# Fitting a helical minibinder to a MarR-family regulator

The site on this MarR-family DNA-binding transcriptional regulator posed a mixed chemical problem. Acidic side chains, amides and loop backbone called for polar partners, while a tryptophan and an isoleucine close by offered nonpolar surface. A 69-residue, two-helix binder had to accommodate both. All structures and effects described here came from prediction, and none was measured.

Target sequence: MELHDCMNFLLSVSQNKVFKHFSKLLQEYKLTPAQYGVLNCLWQDGALSPKQIGALLHLEAPTVSGILDRMQKADLIERSIDENSRRNVWVIPTEKANAMKDPIEKVTQQLNTVVLKDLADDETLVLKKALTTIITSDFHEDV

Starting binder: MLTPEERREIAALLRRLRRIERHKREVRRDARRSGSEDDPSTKRVLRSFARAQRRILARLAEIFRRAAQ

Predicted starting complex, target first:
Amino acid sequence: MELHDCMNFLLSVSQNKVFKHFSKLLQEYKLTPAQYGVLNCLWQDGALSPKQIGALLHLEAPTVSGILDRMQKADLIERSIDENSRRNVWVIPTEKANAMKDPIEKVTQQLNTVVLKDLADDETLVLKKALTTIITSDFHEDV
Amino acid sequence: MLTPEERREIAALLRRLRRIERHKREVRRDARRSGSEDDPSTKRVLRSFARAQRRILARLAEIFRRAAQ
């Protein structure tokens, strides 16, 4: 198998290239791509538990905890606990984070324009469908 | 007329709106059982849900305005 036919190679190089560009665009806002992912989920749903954030972002609990700790220190999120349950932790965006929503949406549109500029509209649709299928697929060797 | 993409977005927005409403009911139920309905943390969580719902409703309205052209 040639290297350029290896799915792991194709995805790794593509992800690294997109990640570097997105990180550069987000630098003005002092955000990482992972922190953007958390904020996007919160802007969409209003409030989420750390477990729900992990499920949406496909991240393990220790990774989510570390991201949330850094975001709380940066005044991007609050952890609003239902004091009566003591087991429920709701994460919400701060007003600082909410003020970033519109500018960050423009940054993500700019990123997508650059990333997709040499793809036809039907190629873009097929690419998104294919990647989503891979993300949700159960990898086991049942051939 | 709604495009296939717009129909998929509407369905996703409606599912999210329903999910947010379920979460709001859970927060309110827990607050009633514990007498914490007036707690600032309860109010902040409910306001954050309401903000997300307003964004969903605004997006739905925008889609239907475009489709009515």

Each variant was compared with the parent, the best design up to that point. Swapped residues always belonged to the binder.

## 1. Position 16

Leucine went in place of Arg16, which lay against the target's Gln44 and Asp45 and formed a salt bridge with the latter. Predicted binding was far weaker, and the starting design remained the parent. The model could not place the variant reliably, perhaps because leucine offered nothing to these polar groups.

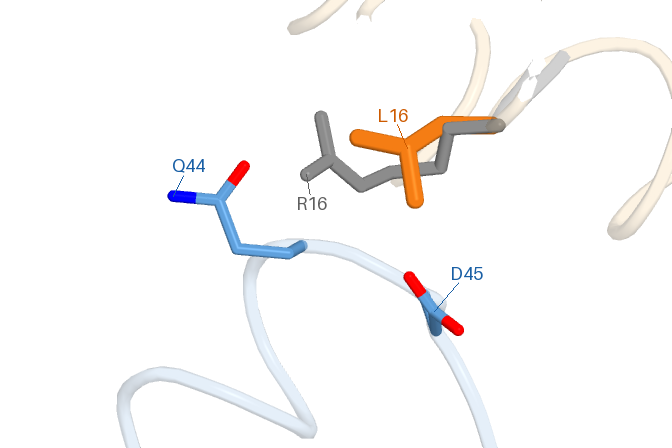
Leucine in place of Arg16, overlaid on the parent's pose by target Gln44 and Asp45, with the old side chain gray, the new orange and the target blue. Each close-up shows one of several predicted models, with close polar atoms joined by dashes; only those that persist from model to model count as bonds in the text.

## 2. Positions 16, 26, 44 and 55

This variant put histidine in place of Arg16, tryptophan in place of Glu26, tyrosine in place of Arg44 and leucine in place of Arg55. On the target, the arginines had engaged Asp45, Glu78 and the Trp43 backbone, respectively, while Glu26 grazed Trp90. It scored far below the parent, with no dependable pose. Removing two salt bridges together was a plausible cause.

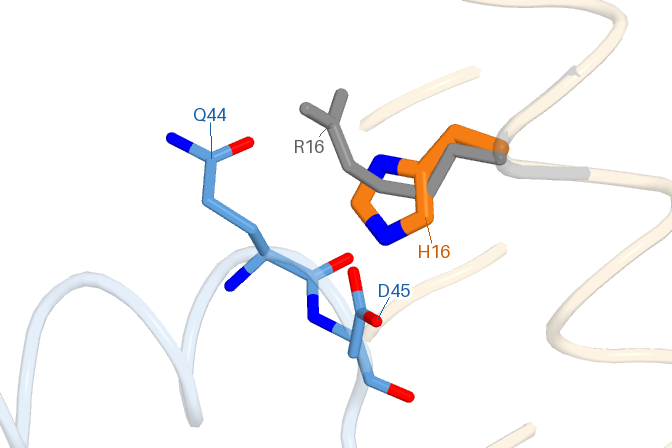
Histidine in place of Arg16, overlaid on the parent's pose beside target Gln44 and Asp45.

## 3. Position 30

Glutamate was tried in place of Asp30, a hydrogen-bond partner of the target's Asn88. Predicted affinity rose, and this became the parent. Glu30 bonded to target Trp90 instead, its extra methylene probably bringing the carboxylate within reach of the indole NH.

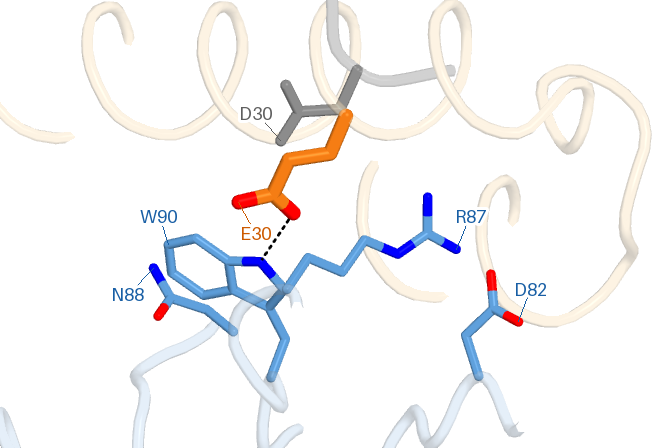
Glutamate in place of Asp30, near target Asn88 and Trp90.

## 4. Position 16

Next came tyrosine in place of Arg16, which in this parent hydrogen-bonded to target Gln44 as well as pairing with Asp45. The variant was less likely to bind, by the model. The ring still rested on both residues but made neither polar interaction, and binder Ala52 lost contact with Asp45. Packing alone seemed a poor substitute for charge.

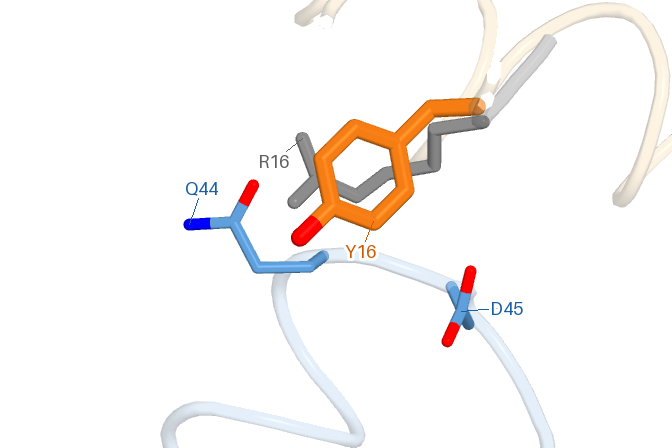
Tyrosine in place of Arg16, with target Gln44 and Asp45.

## 5. Positions 23, 30, 34 and 49

The swaps were glutamine in place of His23, leucine in place of Glu30, glutamine in place of Ser34 and lysine in place of Phe49. His23 had contacted target Gln52 and Trp90, Glu30 had bonded to Trp90, Ser34 had brushed Asp82, and Phe49 had covered Gly46, Ala47 and Trp90.

Predicted affinity fell sharply. The glutamines and lysine found new hydrogen bonds, but three contacts with Trp90 disappeared, along with the binder's Arg16 salt bridge. Those losses apparently outweighed the gains.

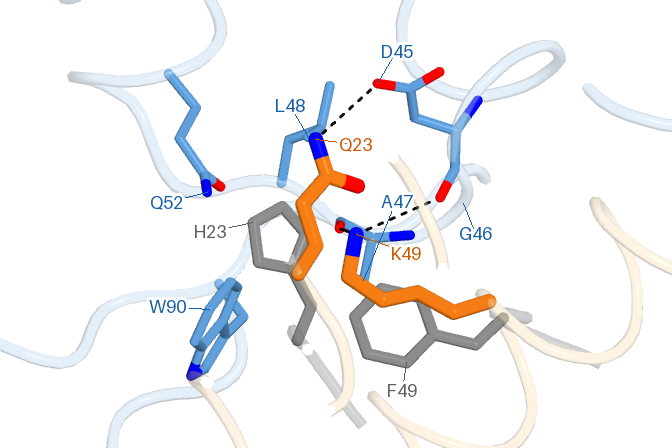
Lysine in place of Phe49 and glutamine in place of His23, near target Asp45, Ala47 and Trp90.

## 6. Positions 16, 27, 30 and 45

Tyrosine in place of Arg16 was combined with lysine in place of Val27, tryptophan in place of Glu30 and isoleucine in place of Val45. Arg16 had held target Asp45, and the other three had all touched Trp90. The combination scored far below the parent. No credible pose emerged, possibly because both patches were disturbed at once.

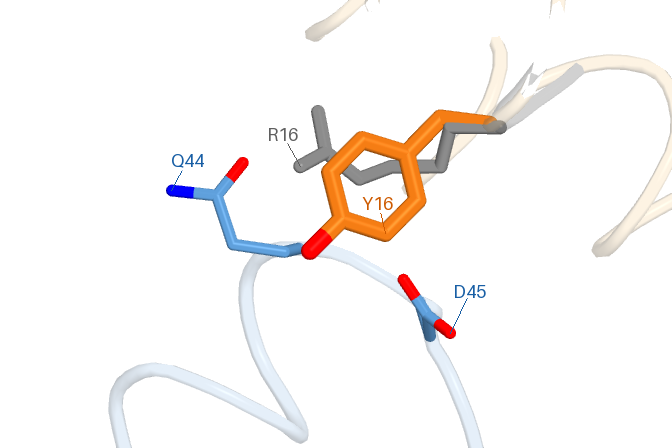
Tyrosine in place of Arg16, overlaid on the parent's pose beside target Gln44 and Asp45.

## 7. Position 16

Glutamine stood in place of Arg16, the partner of target Gln44 and Asp45. Predicted binding was weaker. The amide bonded to both the side chain and backbone of Gln44 but left Asp45 alone. Like leucine and tyrosine, it lacked the positive charge that seemed to matter here.

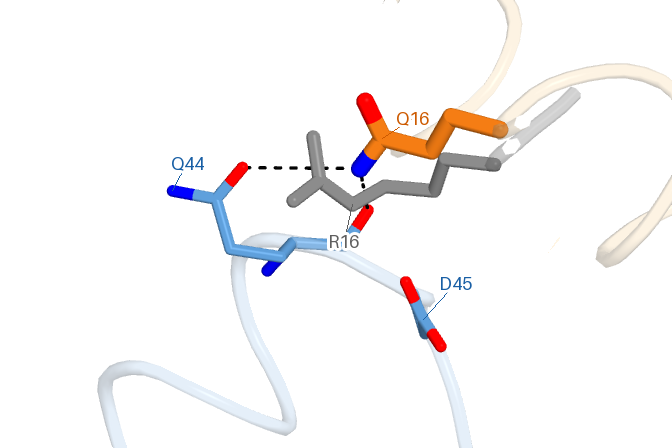
Glutamine in place of Arg16, with target Gln44 and Asp45.

## 8. Position 26

Proline was put in place of Glu26, which in this parent bonded to target Asn88 and leaned on Trp90. The swap was predicted to destabilize the complex severely. Pro26 made no lasting contact, binder His23 slipped off Trp90, and the second helix's contacts shifted. Lacking a backbone NH, proline may have distorted the first helix.

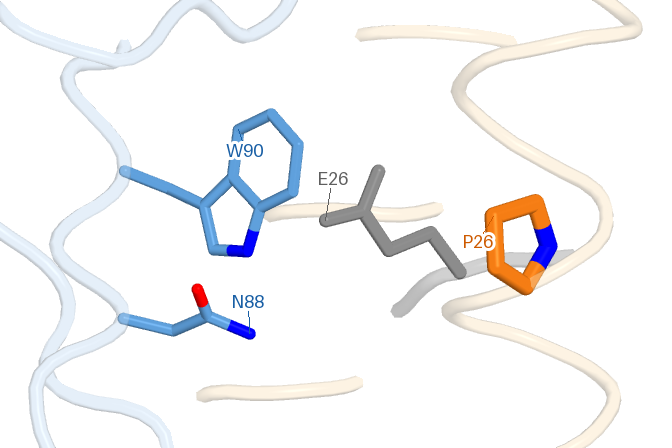
Proline in place of Glu26, near target Asn88 and Trp90.

## 9. Positions 8, 23, 41 and 49

This variant carried methionine in place of Arg8, asparagine in place of His23, methionine in place of Ser41 and leucine in place of Phe49. Arg8 and Ser41 had no stable partners; His23 touched target Gln52 and Trp90, and Phe49 touched Gly46, Ala47 and Trp90.

It scored above the parent, and all four swaps were carried forward. Asn23 kept the histidine's partners and added a hydrogen bond to the target's Ala47 backbone. Met41 lay across target Glu78, Arg79, Ser80 and Ile92, Leu49 touched only Ala47, and Met8 stayed free. Binder Arg19 also gained contact with target Leu56. The added bond and packing could both have helped, but no swap was isolated.

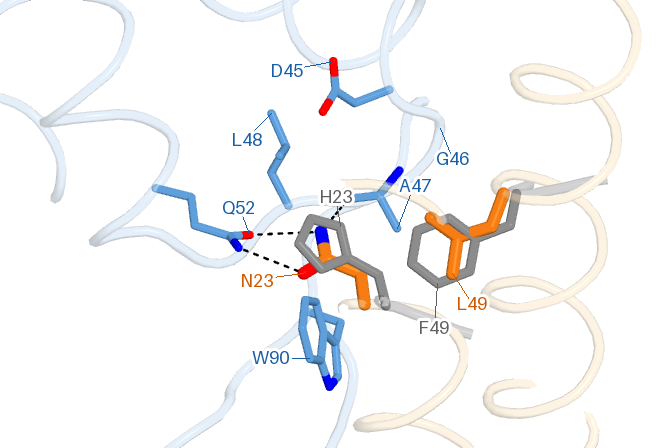
Asparagine in place of His23 and leucine in place of Phe49, near target Ala47, Gln52 and Trp90.

## 10. Position 33

Alanine went in place of Arg33, which had no regular contact with the target. Predicted affinity held about level, so the parent stayed. Alanine found no partner either, suggesting that this side chain contributed little.

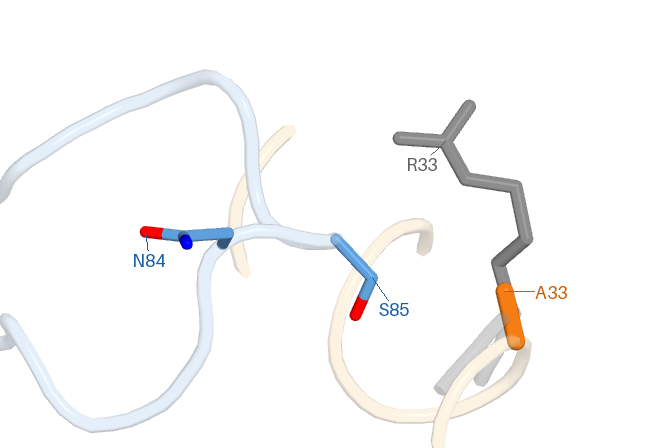
Alanine in place of Arg33, with target Asn84 and Ser85.

## 11. Positions 5, 23, 33 and 49

Here the swaps were lysine in place of Glu5, proline in place of Asn23, leucine in place of Arg33 and isoleucine in place of Leu49. Only Asn23, at target Ala47, Gln52 and Trp90, and Leu49, at Ala47, had been engaged.

By the model, the variant was much less likely to bind. Pro23 still met Trp90 but made neither hydrogen bond, and binder Arg16 lost its salt bridge. A mid-helix proline was a natural suspect, though it did not come alone.

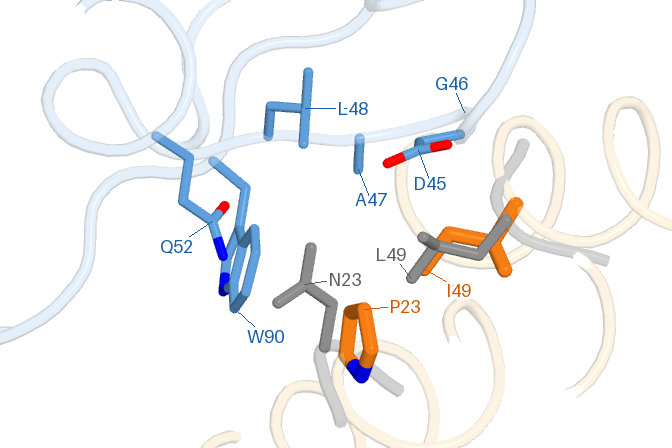
Proline in place of Asn23 and isoleucine in place of Leu49, near target Ala47, Gln52 and Trp90.

## 12. Position 49

Isoleucine in place of Leu49, which rested on target Ala47, was then tested alone. Predicted binding weakened. That contact survived and the binder gained others at target Arg87 and Asn88, but its Arg16 salt bridge was again missing. Branching nearer the backbone may have changed how the helices sat.

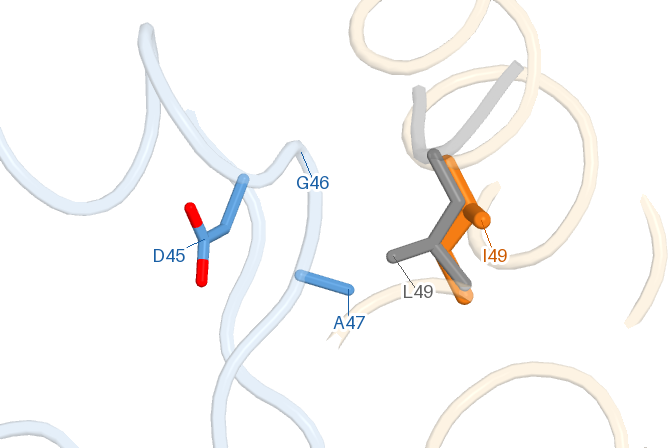
Isoleucine in place of Leu49, beside target Asp45, Gly46 and Ala47.

## 13. Positions 38, 41, 48 and 66

Asparagine in place of Asp38 came with lysine in place of Met41, asparagine in place of Ser48 and glutamate in place of Arg66. Met41 had spanned target Glu78 to Ser80 and Ile92, Ser48 had bonded to the Gly46 backbone, and the others were unengaged.

The variant scored about even with the parent and was not kept. Lys41 touched only Ser80, while Asn48 lay against Gly46 and Ile92 without the hydrogen bond. Either the lost contacts mattered little or other changes offset them.

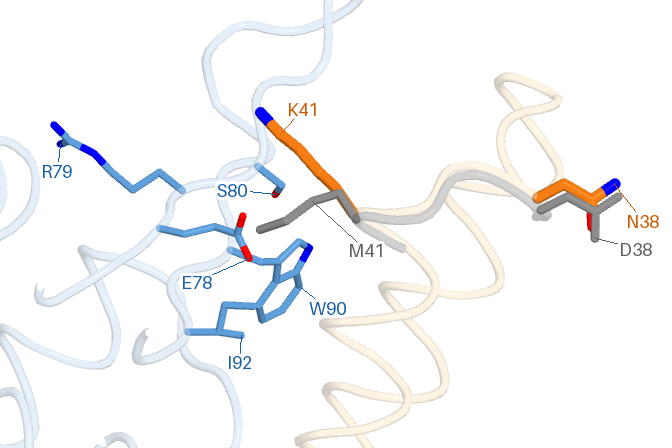
Lysine in place of Met41 and asparagine in place of Asp38, near target Glu78, Ser80 and Ile92.

## 14. Position 51

Tyrosine was placed in the variant in place of Arg51, which by now only skimmed target Asn98. Predicted binding was essentially unchanged, and the parent stood. The ring made no persistent contact, consistent with a peripheral position.

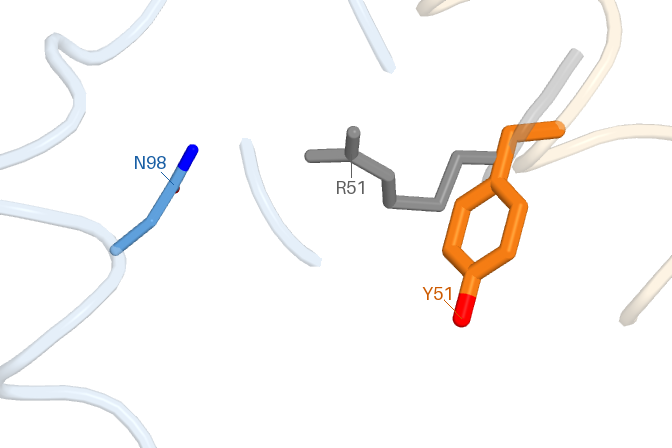
Tyrosine in place of Arg51, near target Asn98.

## 15. Position 55

Glutamine went in place of Arg55, which bonded to the target's Trp43 backbone but sat near the like-charged Lys101. Predicted affinity hardly moved, and the swap was not adopted. Gln55 only grazed both residues, so relief from repulsion may have balanced the lost bond.

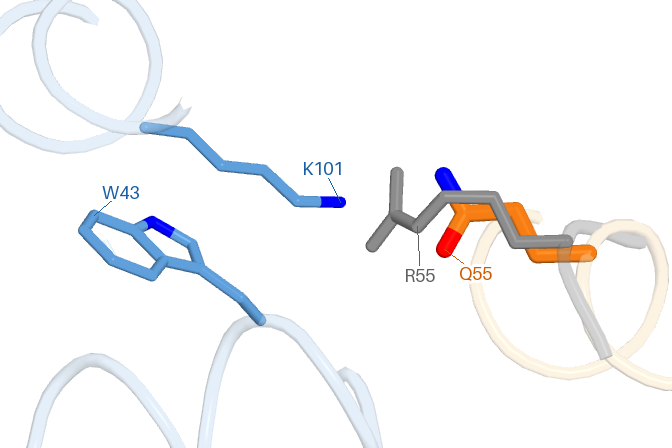
Glutamine in place of Arg55, with target Trp43 and Lys101.

## 16. Positions 5, 16, 23 and 49

This variant had asparagine in place of Glu5, glutamate in place of Arg16, histidine in place of Asn23 and glutamine in place of Leu49. Glu5 had been free; on the target, Arg16 held Gln44 and Asp45, Asn23 bonded to Ala47 and Gln52, and Leu49 touched Ala47.

Predicted binding was much weaker. Glu16 and His23 kept only glancing contacts, although Gln49 rested on Gly46 and Ala47. Reversing the charge near Asp45 probably contributed.

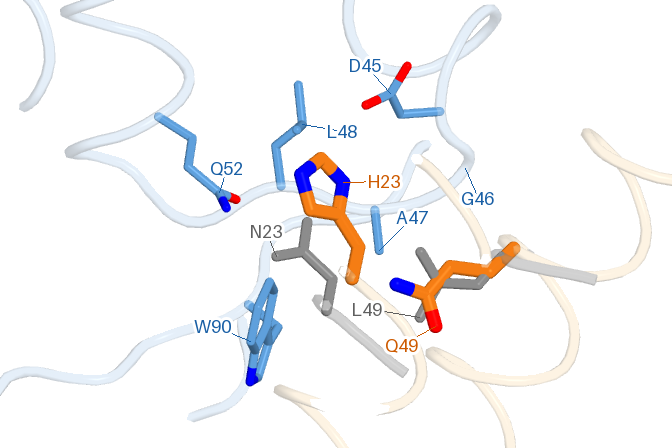
Histidine in place of Asn23 and glutamine in place of Leu49, near target Gly46, Ala47 and Gln52.

## 17. Positions 20, 30, 45 and 48

The swaps were glutamine in place of Ile20, arginine in place of Glu30, alanine in place of Val45 and alanine in place of Ser48. On the target, Ile20 had touched Asp45, Glu30 had bonded to Asn88 and Trp90, Val45 had met Trp90 and Ile92, and Ser48 had bonded to Gly46.

Together they were predicted to destabilize the complex greatly. Gln20 gained a bond to the target's Gln44 backbone, but Arg30 found no partner, binder Ala45 left Trp90, and Ala48 lost the serine's bond. A looser hold on Trp90 was one likely reason.

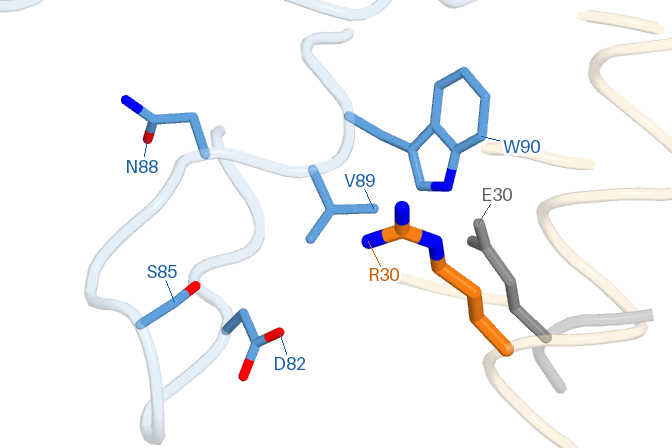
Arginine in place of Glu30, near target Asn88 and Trp90.

## What the predictions favored

The best design was variant 9, carrying Met8, Asn23, Glu30, Met41 and Leu49. It scored above the start, with a confidently modelled interface.

Final binder: MLTPEERMEIAALLRRLRRIERNKREVRREARRSGSEDDPMTKRVLRSLARAQRRILARLAEIFRRAAQ

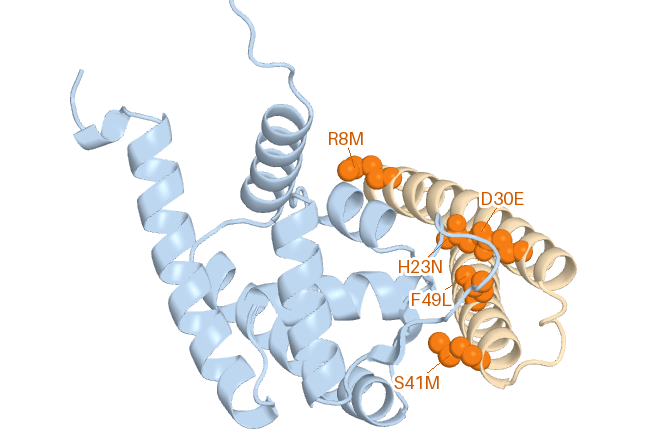
The final complex, with the target pale blue, the binder pale orange and side chains differing from the start as orange spheres.

The predictions favored arginine at binder position 16, paired with target Asp45 and Gln44; every replacement tested alone scored lower. Binder Arg19 and Arg44 supplied further salt bridges to Asp45 and Glu78, though neither was tested singly.

Around target Trp90, the model preferred glutamate to aspartate at 30, with Val27 and Val45 providing nonpolar cover. Leucine suited position 49 better than isoleucine. A small amide at 23, reaching target Ala47 and Gln52, and methionine at 41 were supported only as part of a group, and 41 tolerated lysine in one combination. Positions 33, 51 and 55 each accepted a swap with little predicted effect.

The changes to avoid, by the model, were removing the positive charge at 16, putting proline in the first helix, and stripping several contacts from Trp90 at once.